Designing a minibinder against proteasome assembly chaperone 3

A phenylalanine on a loop of proteasome assembly chaperone 3, from Aculeata, marked the site of this design run, beside strands bearing hydrophobic and basic side chains. The binder was a helical protein of 74 residues. All structures and effects on binding came from computation, not experiment.

Target sequence: MTERSCGIVTNGHHTDIVLRPYSNRTLLIVTHFKKFGTLLMINRESSVNGYSSDVFTIKTLFGSDNNDIHVAARYIAQELNIEKPLLLSIALKDYNVKTLKSIVATVNQIKSW

Starting binder: DEEDIPETILAILERLFIKAERKVGITPENLKALFRLLIKTLETSGILEEVKKIDIDQYEKLIELVKILKELVQ

In silico complex, binder last:
């Protein structure tokens, strides 16, 4: 299992990204502030037949819990096409779509699935 | 006024997390040490017992988080 990290500038802010795969989940840290911020557990739900679906369960384990964060978490999980549970740590100055797209593009370049 | 304004349990937890993050650093190399410190802080500070009294849902989420962190440091 190979951990990945990088620093990028998104919408004028330095963003630290840490992606670490584990056997039963993926850890993704995305932070403008060198802190965890909100920690969420995100799972893709199975369909009736057990196939993957486009439905995600999002559970905030710690931190601020608002709609912008939940929308961002669902977008990230969907665009990264997660198959394992995602532990997401997110602390961003803003949650505008351009910021999220840049983060997703970067993580898609470095992910291993 | 002169009474201490009660700090929310979330604010207290956030400060504990920030202290650990600043002491150890959020880098791939430091993740195990950081998670171990967070686990220790949560389990030994008495904060989980206080959260349980005030917000059972947040308590259950923190217990889940601690279990996850323990898996990640194995």
């Amino acid at each position: 299992m190979t951990e990945r990290s990088c620093g990028i500038v998104t919408n004028g802010h330095h963003t630290d990204i840490v992606l670490r795969p584990y056997s039963n989940r993926t850890l993704l840290i995305v932070t403008h502030f060198k802190k965890f911020g909100t920690l969420l557990m995100i799972n893709r739900e199975s369909s009736v037949n057990g196939y993957s679906s486009d439905v995600f369960t999002i559970k905030t384990l710690f931190g601020s819990d608002n709609n912008d964060i939940h929308v961002a978490a669902r977008y990230i999980a969907q665009e990264l096409n997660i198959e394992k549970p995602l532990l997401l740590s997110i602390a961003l100055k803003d949650y505008n779509v351009k910021t999220l797209k840049s983060i997703v593009a970067t993580v898609n370049q470095i992910k291993s699935w | 006024d002169e009474e201490d304004i009660p700090e929310t349990i979330l604010a207290i937890l956030e400060r504990l997390f920030i202290k650990a993050e600043r002491k150890v650093g959020i880098t791939p190399e430091n993740l195990k040490a950081l998670f171990r410190l967070l686990i220790k802080t949560l389990e030994t500070s008495g904060i989980l017992e206080e959260v349980k009294k005030i917000d059972i849902d947040q308590y259950e989420k923190l217990i889940e988080l601690v279990k996850i962190l323990k898996e990640l440091v194995q």

A script chose the substitutions, making each variant from the best design so far, called the parent sequence. Residues belong to the binder unless marked as the target's.

The first variant combined Glu21→Pro and Glu71→Tyr. Glu21, in helix 1, had lain against target Lys35 and Phe36 and hydrogen-bonded to the latter's backbone, while Glu71, in helix 4, had formed a salt bridge with target Arg25. This binder was predicted to underperform the parent sequence by far. No reliable pose emerged, perhaps because both carboxylates were gone and proline disrupts helices.

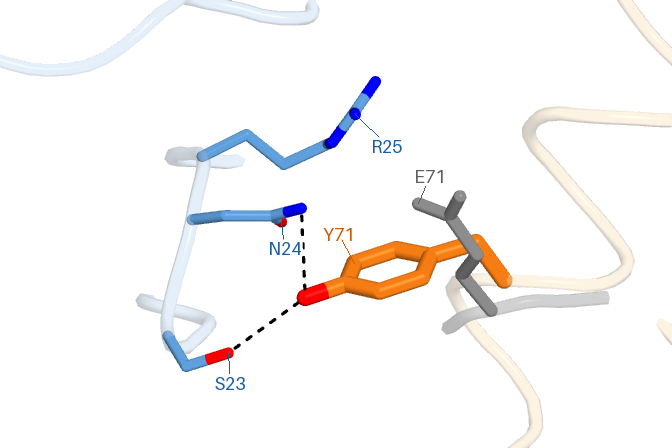
Glu71→Tyr near target Ser23, Asn24 and Arg25, with the old side chain gray, the new one orange and the target's residues blue. Dashes in these pictures mark polar contacts in a single prediction; only those that persist from model to model count as bonds in the text.

Glu14→Met and Ile26→Met replaced a helix 1 residue touching target Phe62 and a loop residue touching target Ile29, Lys35 and Phe36. Predicted binding deteriorated sharply, and the binder could not be placed with confidence. Flexible methionine may have filled the branched isoleucine's niche poorly, though either substitution could have been responsible.

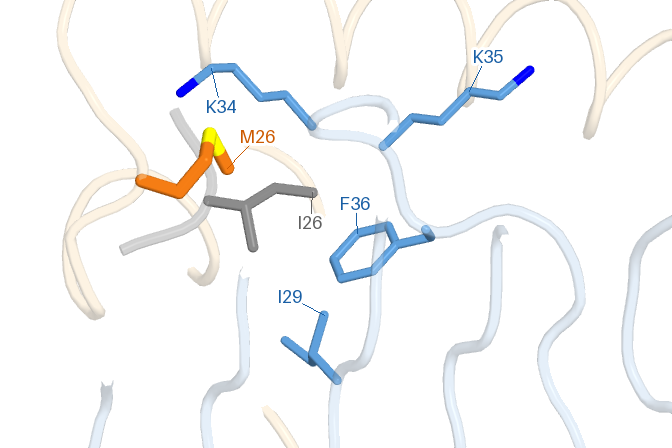
Ile26→Met, laid onto the parent's pose, with target Ile29, Lys34, Lys35 and Phe36.

Leu13→Asn and Leu62→Pro altered a helix 1 leucine resting on target Phe62 and a helix 4 leucine grazing target Leu61 and Phe62. The computed effect on binding was unfavorable. The pose shifted, with Asn13 only brushing target Lys59, Thr60 and Leu61, and Pro62 making no lasting contact. Lost hydrophobic cover and a distorted helix were both plausible causes.

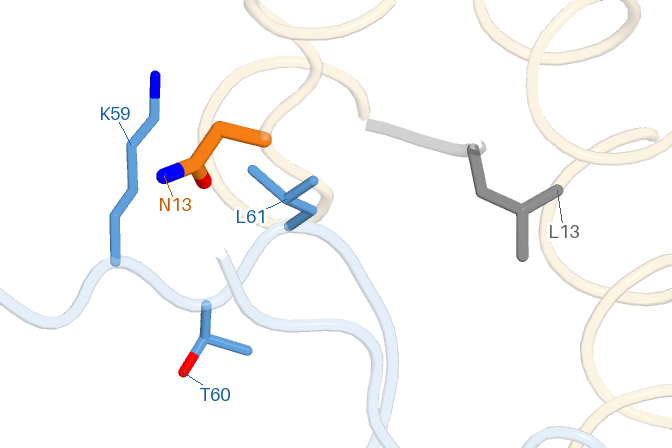
Leu13→Asn near target Lys59, Thr60 and Leu61, with the old binder laid onto the new pose.

Pro6→Lys came with Leu72→Met. Pro6, in helix 1, had no steady contact, while Leu72, in helix 4, had met target Tyr22 and Arg25. This variant was predicted to outperform the parent sequence and replaced it. Lys6 stayed off the target, and Met72 touched target Tyr22 and Leu87. Methionine's longer reach may have helped, but its contribution was not isolated.

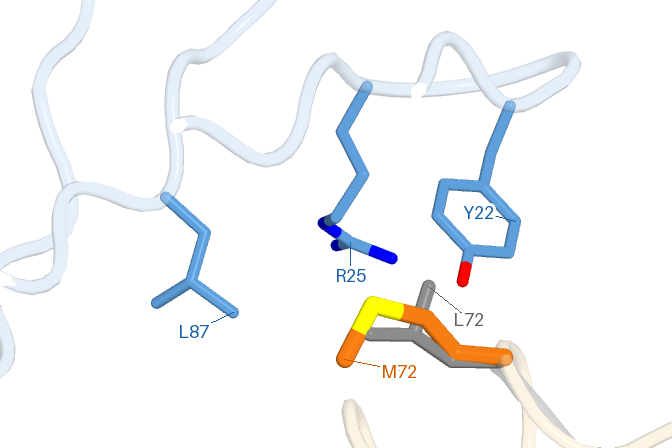
Leu72→Met with target Tyr22, Arg25 and Leu87.

Pro28→Ile and Leu37→Lys both fell in helix 2. Pro28 had sat against target Glu3, Ser5 and Val18, its backbone hydrogen-bonded to target Arg20, whereas Leu37 had no regular partner. Modelled binding fell steeply, leaving no trustworthy pose. Proline may have shaped the start of the helix, or Leu37 may have supported the fold.

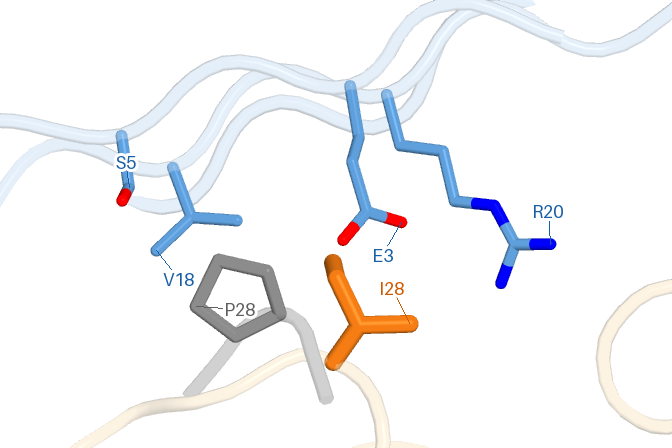
Pro28→Ile with target Glu3, Ser5, Val18 and Arg20.

Glu29→Gln and Leu65→Lys changed a helix 2 residue skimming target Glu3 and Arg20 and a helix 4 residue nestled against target Leu39 and Leu61. The expected effect on binding was strongly unfavorable, and placement became uncertain. A charge driven between the target's leucines seemed the likelier culprit.

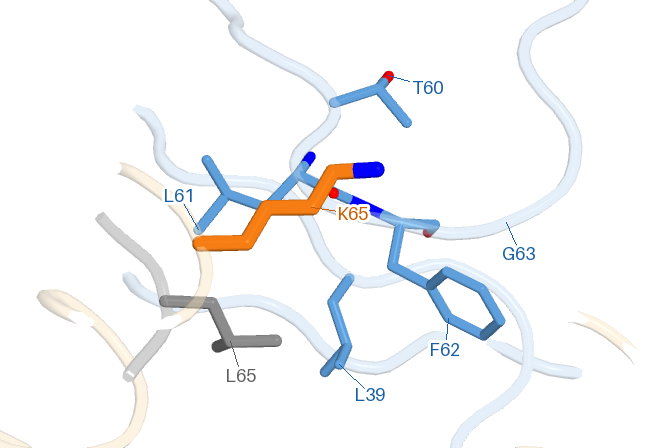
Leu65→Lys, laid onto the parent's pose, with target Leu39 and Thr60 to Gly63.

Phe17→Lys and Leu31→Pro replaced a helix 1 ring touching target Phe62 and a helix 2 leucine touching target Arg20. The resulting binder was predicted to fall far short of the parent sequence. Lys17 reached target Phe36 and Phe62 and hydrogen-bonded to the backbone of target Gly37, while Pro31 met target Ile29. Glu21 and Ile26 gained hydrogen bonds, but Pro28 lost its hold on target Glu3, Val18 and Arg20. The new polar contacts apparently did not make up for the losses.

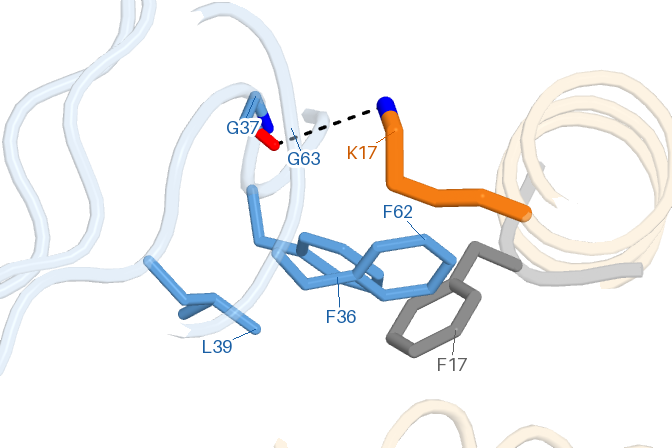
Phe17→Lys with target Phe36, Gly37, Leu39, Phe62 and Gly63.

Phe17→Lys was also tried alone, again removing the ring beside target Phe62. Predicted binding deteriorated greatly. Lys17 made no persistent contact here, and this substitution sufficed for a large loss, probably because the patch needed a hydrophobic partner.

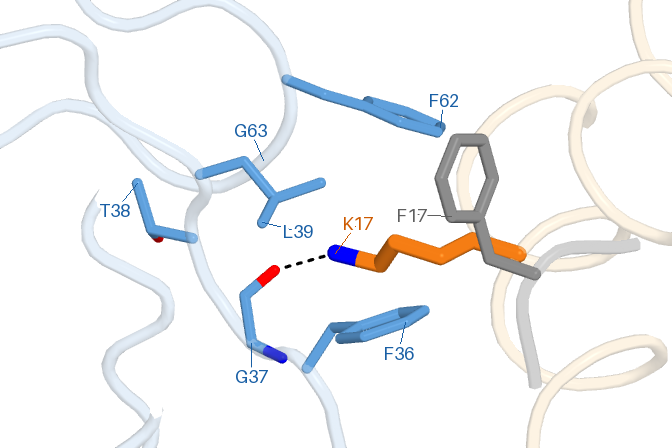
Phe17→Lys with target Phe36 to Leu39, Phe62 and Gly63.

Leu62→Met and Ile68→Gln both lay in helix 4, where Leu62 had lightly touched target Leu61 and Phe62, and Ile68 had pressed against target Arg25 and Met41. The modelled effect was very unfavorable, with no dependable pose. A polar amide may have been a poor match for the target's methionine, although the two changes were not separated.

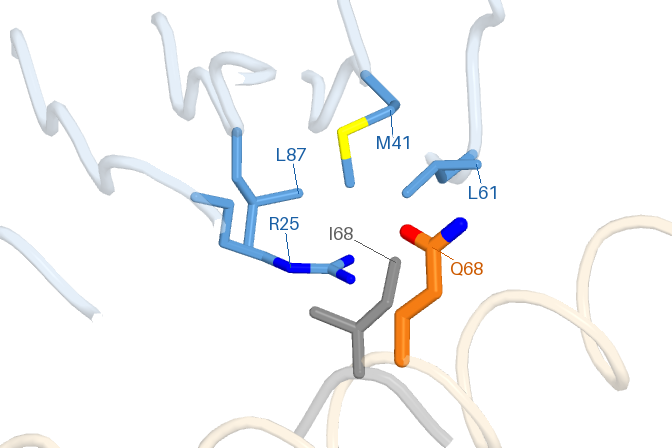
Ile68→Gln with target Arg25, Met41, Leu61 and Leu87.

Leu10→Met was paired with Leu34→Val. Leu10, in helix 1, had no steady contact in this parent, and Leu34, in helix 2, touched target Phe36. The variant was predicted to bind better and became the parent sequence. Val34 still met target Phe36 and Met10 found no regular partner, while Pro28 lost its hydrogen bond to target Arg20 and Leu38 its contact with target Phe36. These contacts did not explain the gain.

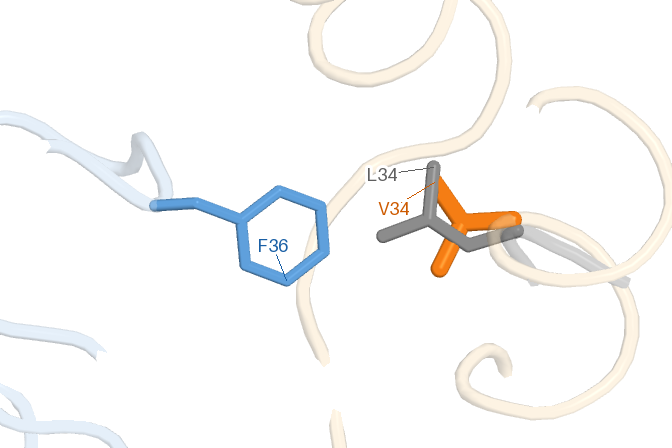
Leu34→Val beside target Phe36.

Leu13→Phe and Glu71→Lys replaced a leucine against target Phe62 and a glutamate that now hydrogen-bonded to target Asn24 besides pairing with target Arg25. Computed binding worsened drastically, and no credible pose was found. Lysine would be expected to repel the arginine, and the larger ring may have crowded the target's phenylalanine.

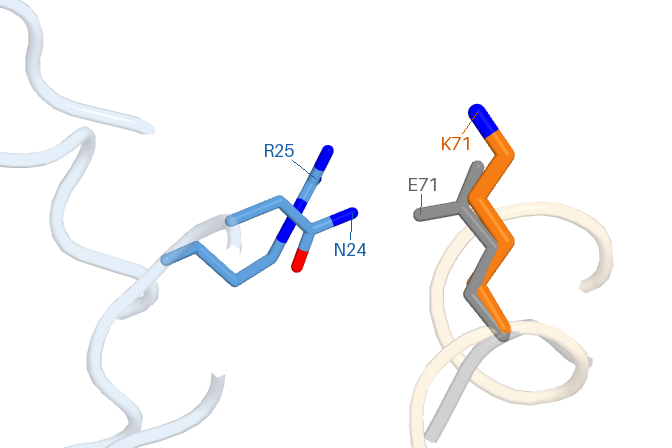
Glu71→Lys with target Asn24 and Arg25.

Phe17→Leu and Glu71→Asp shrank the residues facing target Phe62 and target Asn24 and Arg25, respectively. The predicted effect on binding was unfavorable. Both new residues kept those partners. Met10 gained contact with target Phe62 and Leu38 with target Phe36, while Met72 lost one it had made with target Arg25. Smaller side chains may have fitted less well despite their similar chemistry.

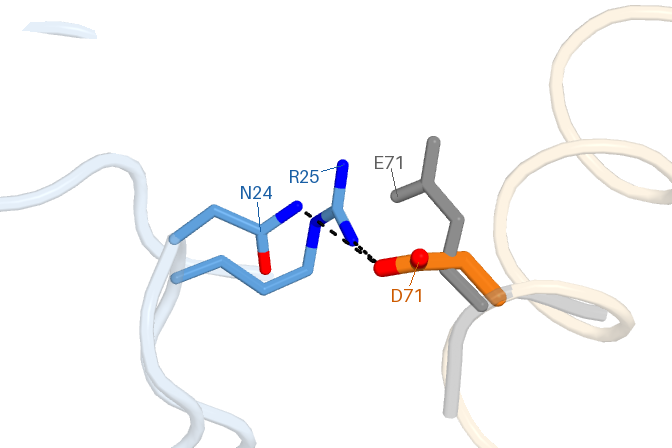
Glu71→Asp with target Asn24 and Arg25.

Thr41→Ser changed a helix 2 residue with no consistent target contact. The binder bearing it was predicted to outperform the parent sequence and was carried forward. Ser41 also stayed clear of the target, so the contacts offered no explanation.

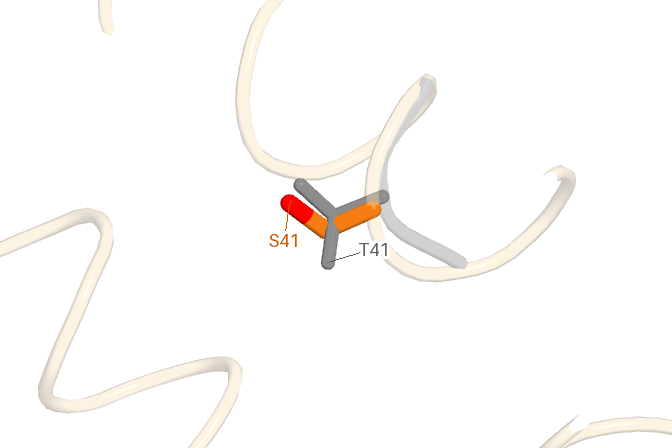
Thr41→Ser, with no target residue close enough to be drawn.

Glu21→Gly and Ile68→Glu removed the side chain beside target Lys35 and Phe36 and put a charge where isoleucine had met target Arg25 and Met41. Predicted binding dropped heavily, and the pose was unreliable. Glycine could not supply the side-chain hydrogen bond to the target's loop, and glutamate probably suited the methionine poorly, even with an arginine nearby.

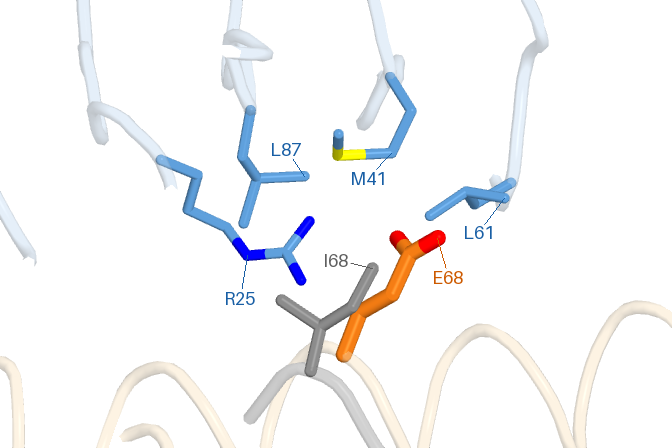
Ile68→Glu, laid onto the parent's pose, with target Arg25, Met41, Leu61 and Leu87.

Met72→Ser shortened a side chain that by then touched target Tyr22, Arg25, Leu27 and Leu87. The computed effect was strongly unfavorable, and the binder no longer docked convincingly. Since leucine had also supported a pose here, the pocket seemed to need a sizeable hydrophobic residue.

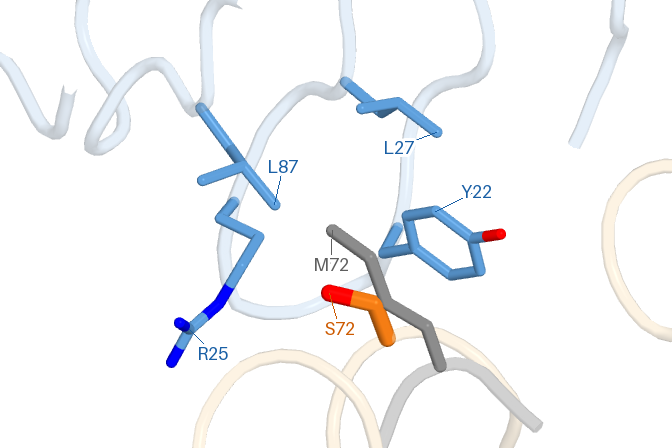
Met72→Ser with target Tyr22, Arg25, Leu27 and Leu87.

Leu13→Ile and Thr27→Glu altered the leucine against target Phe62 and a loop residue without steady contacts. This variant was predicted to outperform the parent sequence and took its place. Ile13 kept its partner, and Glu27 had none. Phe17 gained target Leu39, Leu38 regained target Phe36, Ile26 traded target Ile29 for Lys34, and Pro28 left target Ser5. A subtle reseating may have helped, but neither substitution could be credited alone.

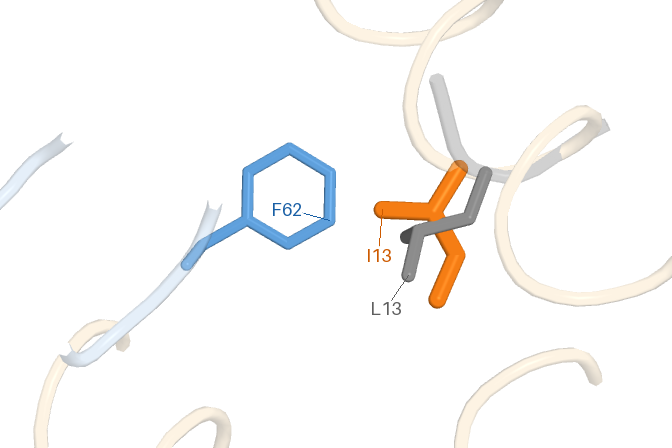
Leu13→Ile beside target Phe62.

That variant was the best overall, with a confidently modelled interface and far better predicted binding than the start. It carried Pro6→Lys, Leu10→Met, Leu13→Ile, Thr27→Glu, Leu34→Val, Thr41→Ser and Leu72→Met.

Final binder: DEEDIKETIMAIIERLFIKAERKVGIEPENLKAVFRLLIKSLETSGILEEVKKIDIDQYEKLIELVKILKEMVQ

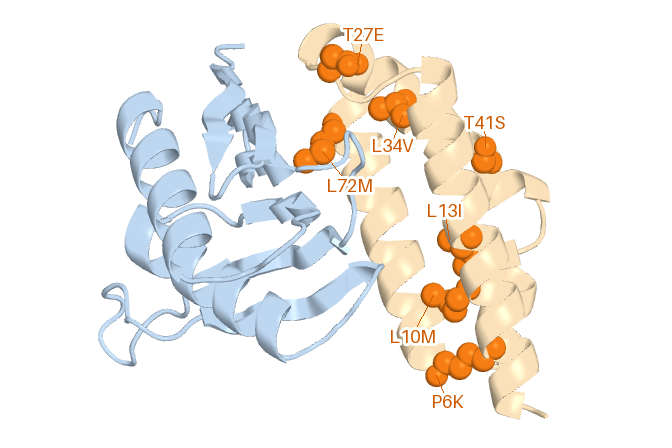
The final complex, with the target pale blue, the binder pale orange and side chains that differ from the start as orange spheres.

The predictions favored hydrophobic cover for both target phenylalanines: Ile26, Leu31, Val34, Phe35 and Leu38 around Phe36, and Met10, Ile13, Phe17 and Leu62 around Phe62. Along helix 4, they favored Leu65 against target Leu39 and Leu61, Ile68 against target Met41, and Met72 against target Tyr22 and Leu87. Pro28 anchored helix 2 near target Val18 and Arg20. Glutamates supplied key polar links, Glu21 to the backbone of target Phe36, Glu64 to target Lys59, and Glu71 to target Asn24 and Arg25.

The clearest things to avoid were lysine at binder position 17 and serine at 72, each tested alone. On the weaker evidence of paired substitutions, the predictions also disfavored polar or charged residues at 13, 65 and 68, replacing Glu21, Pro28 or Glu71, and introducing prolines within helices.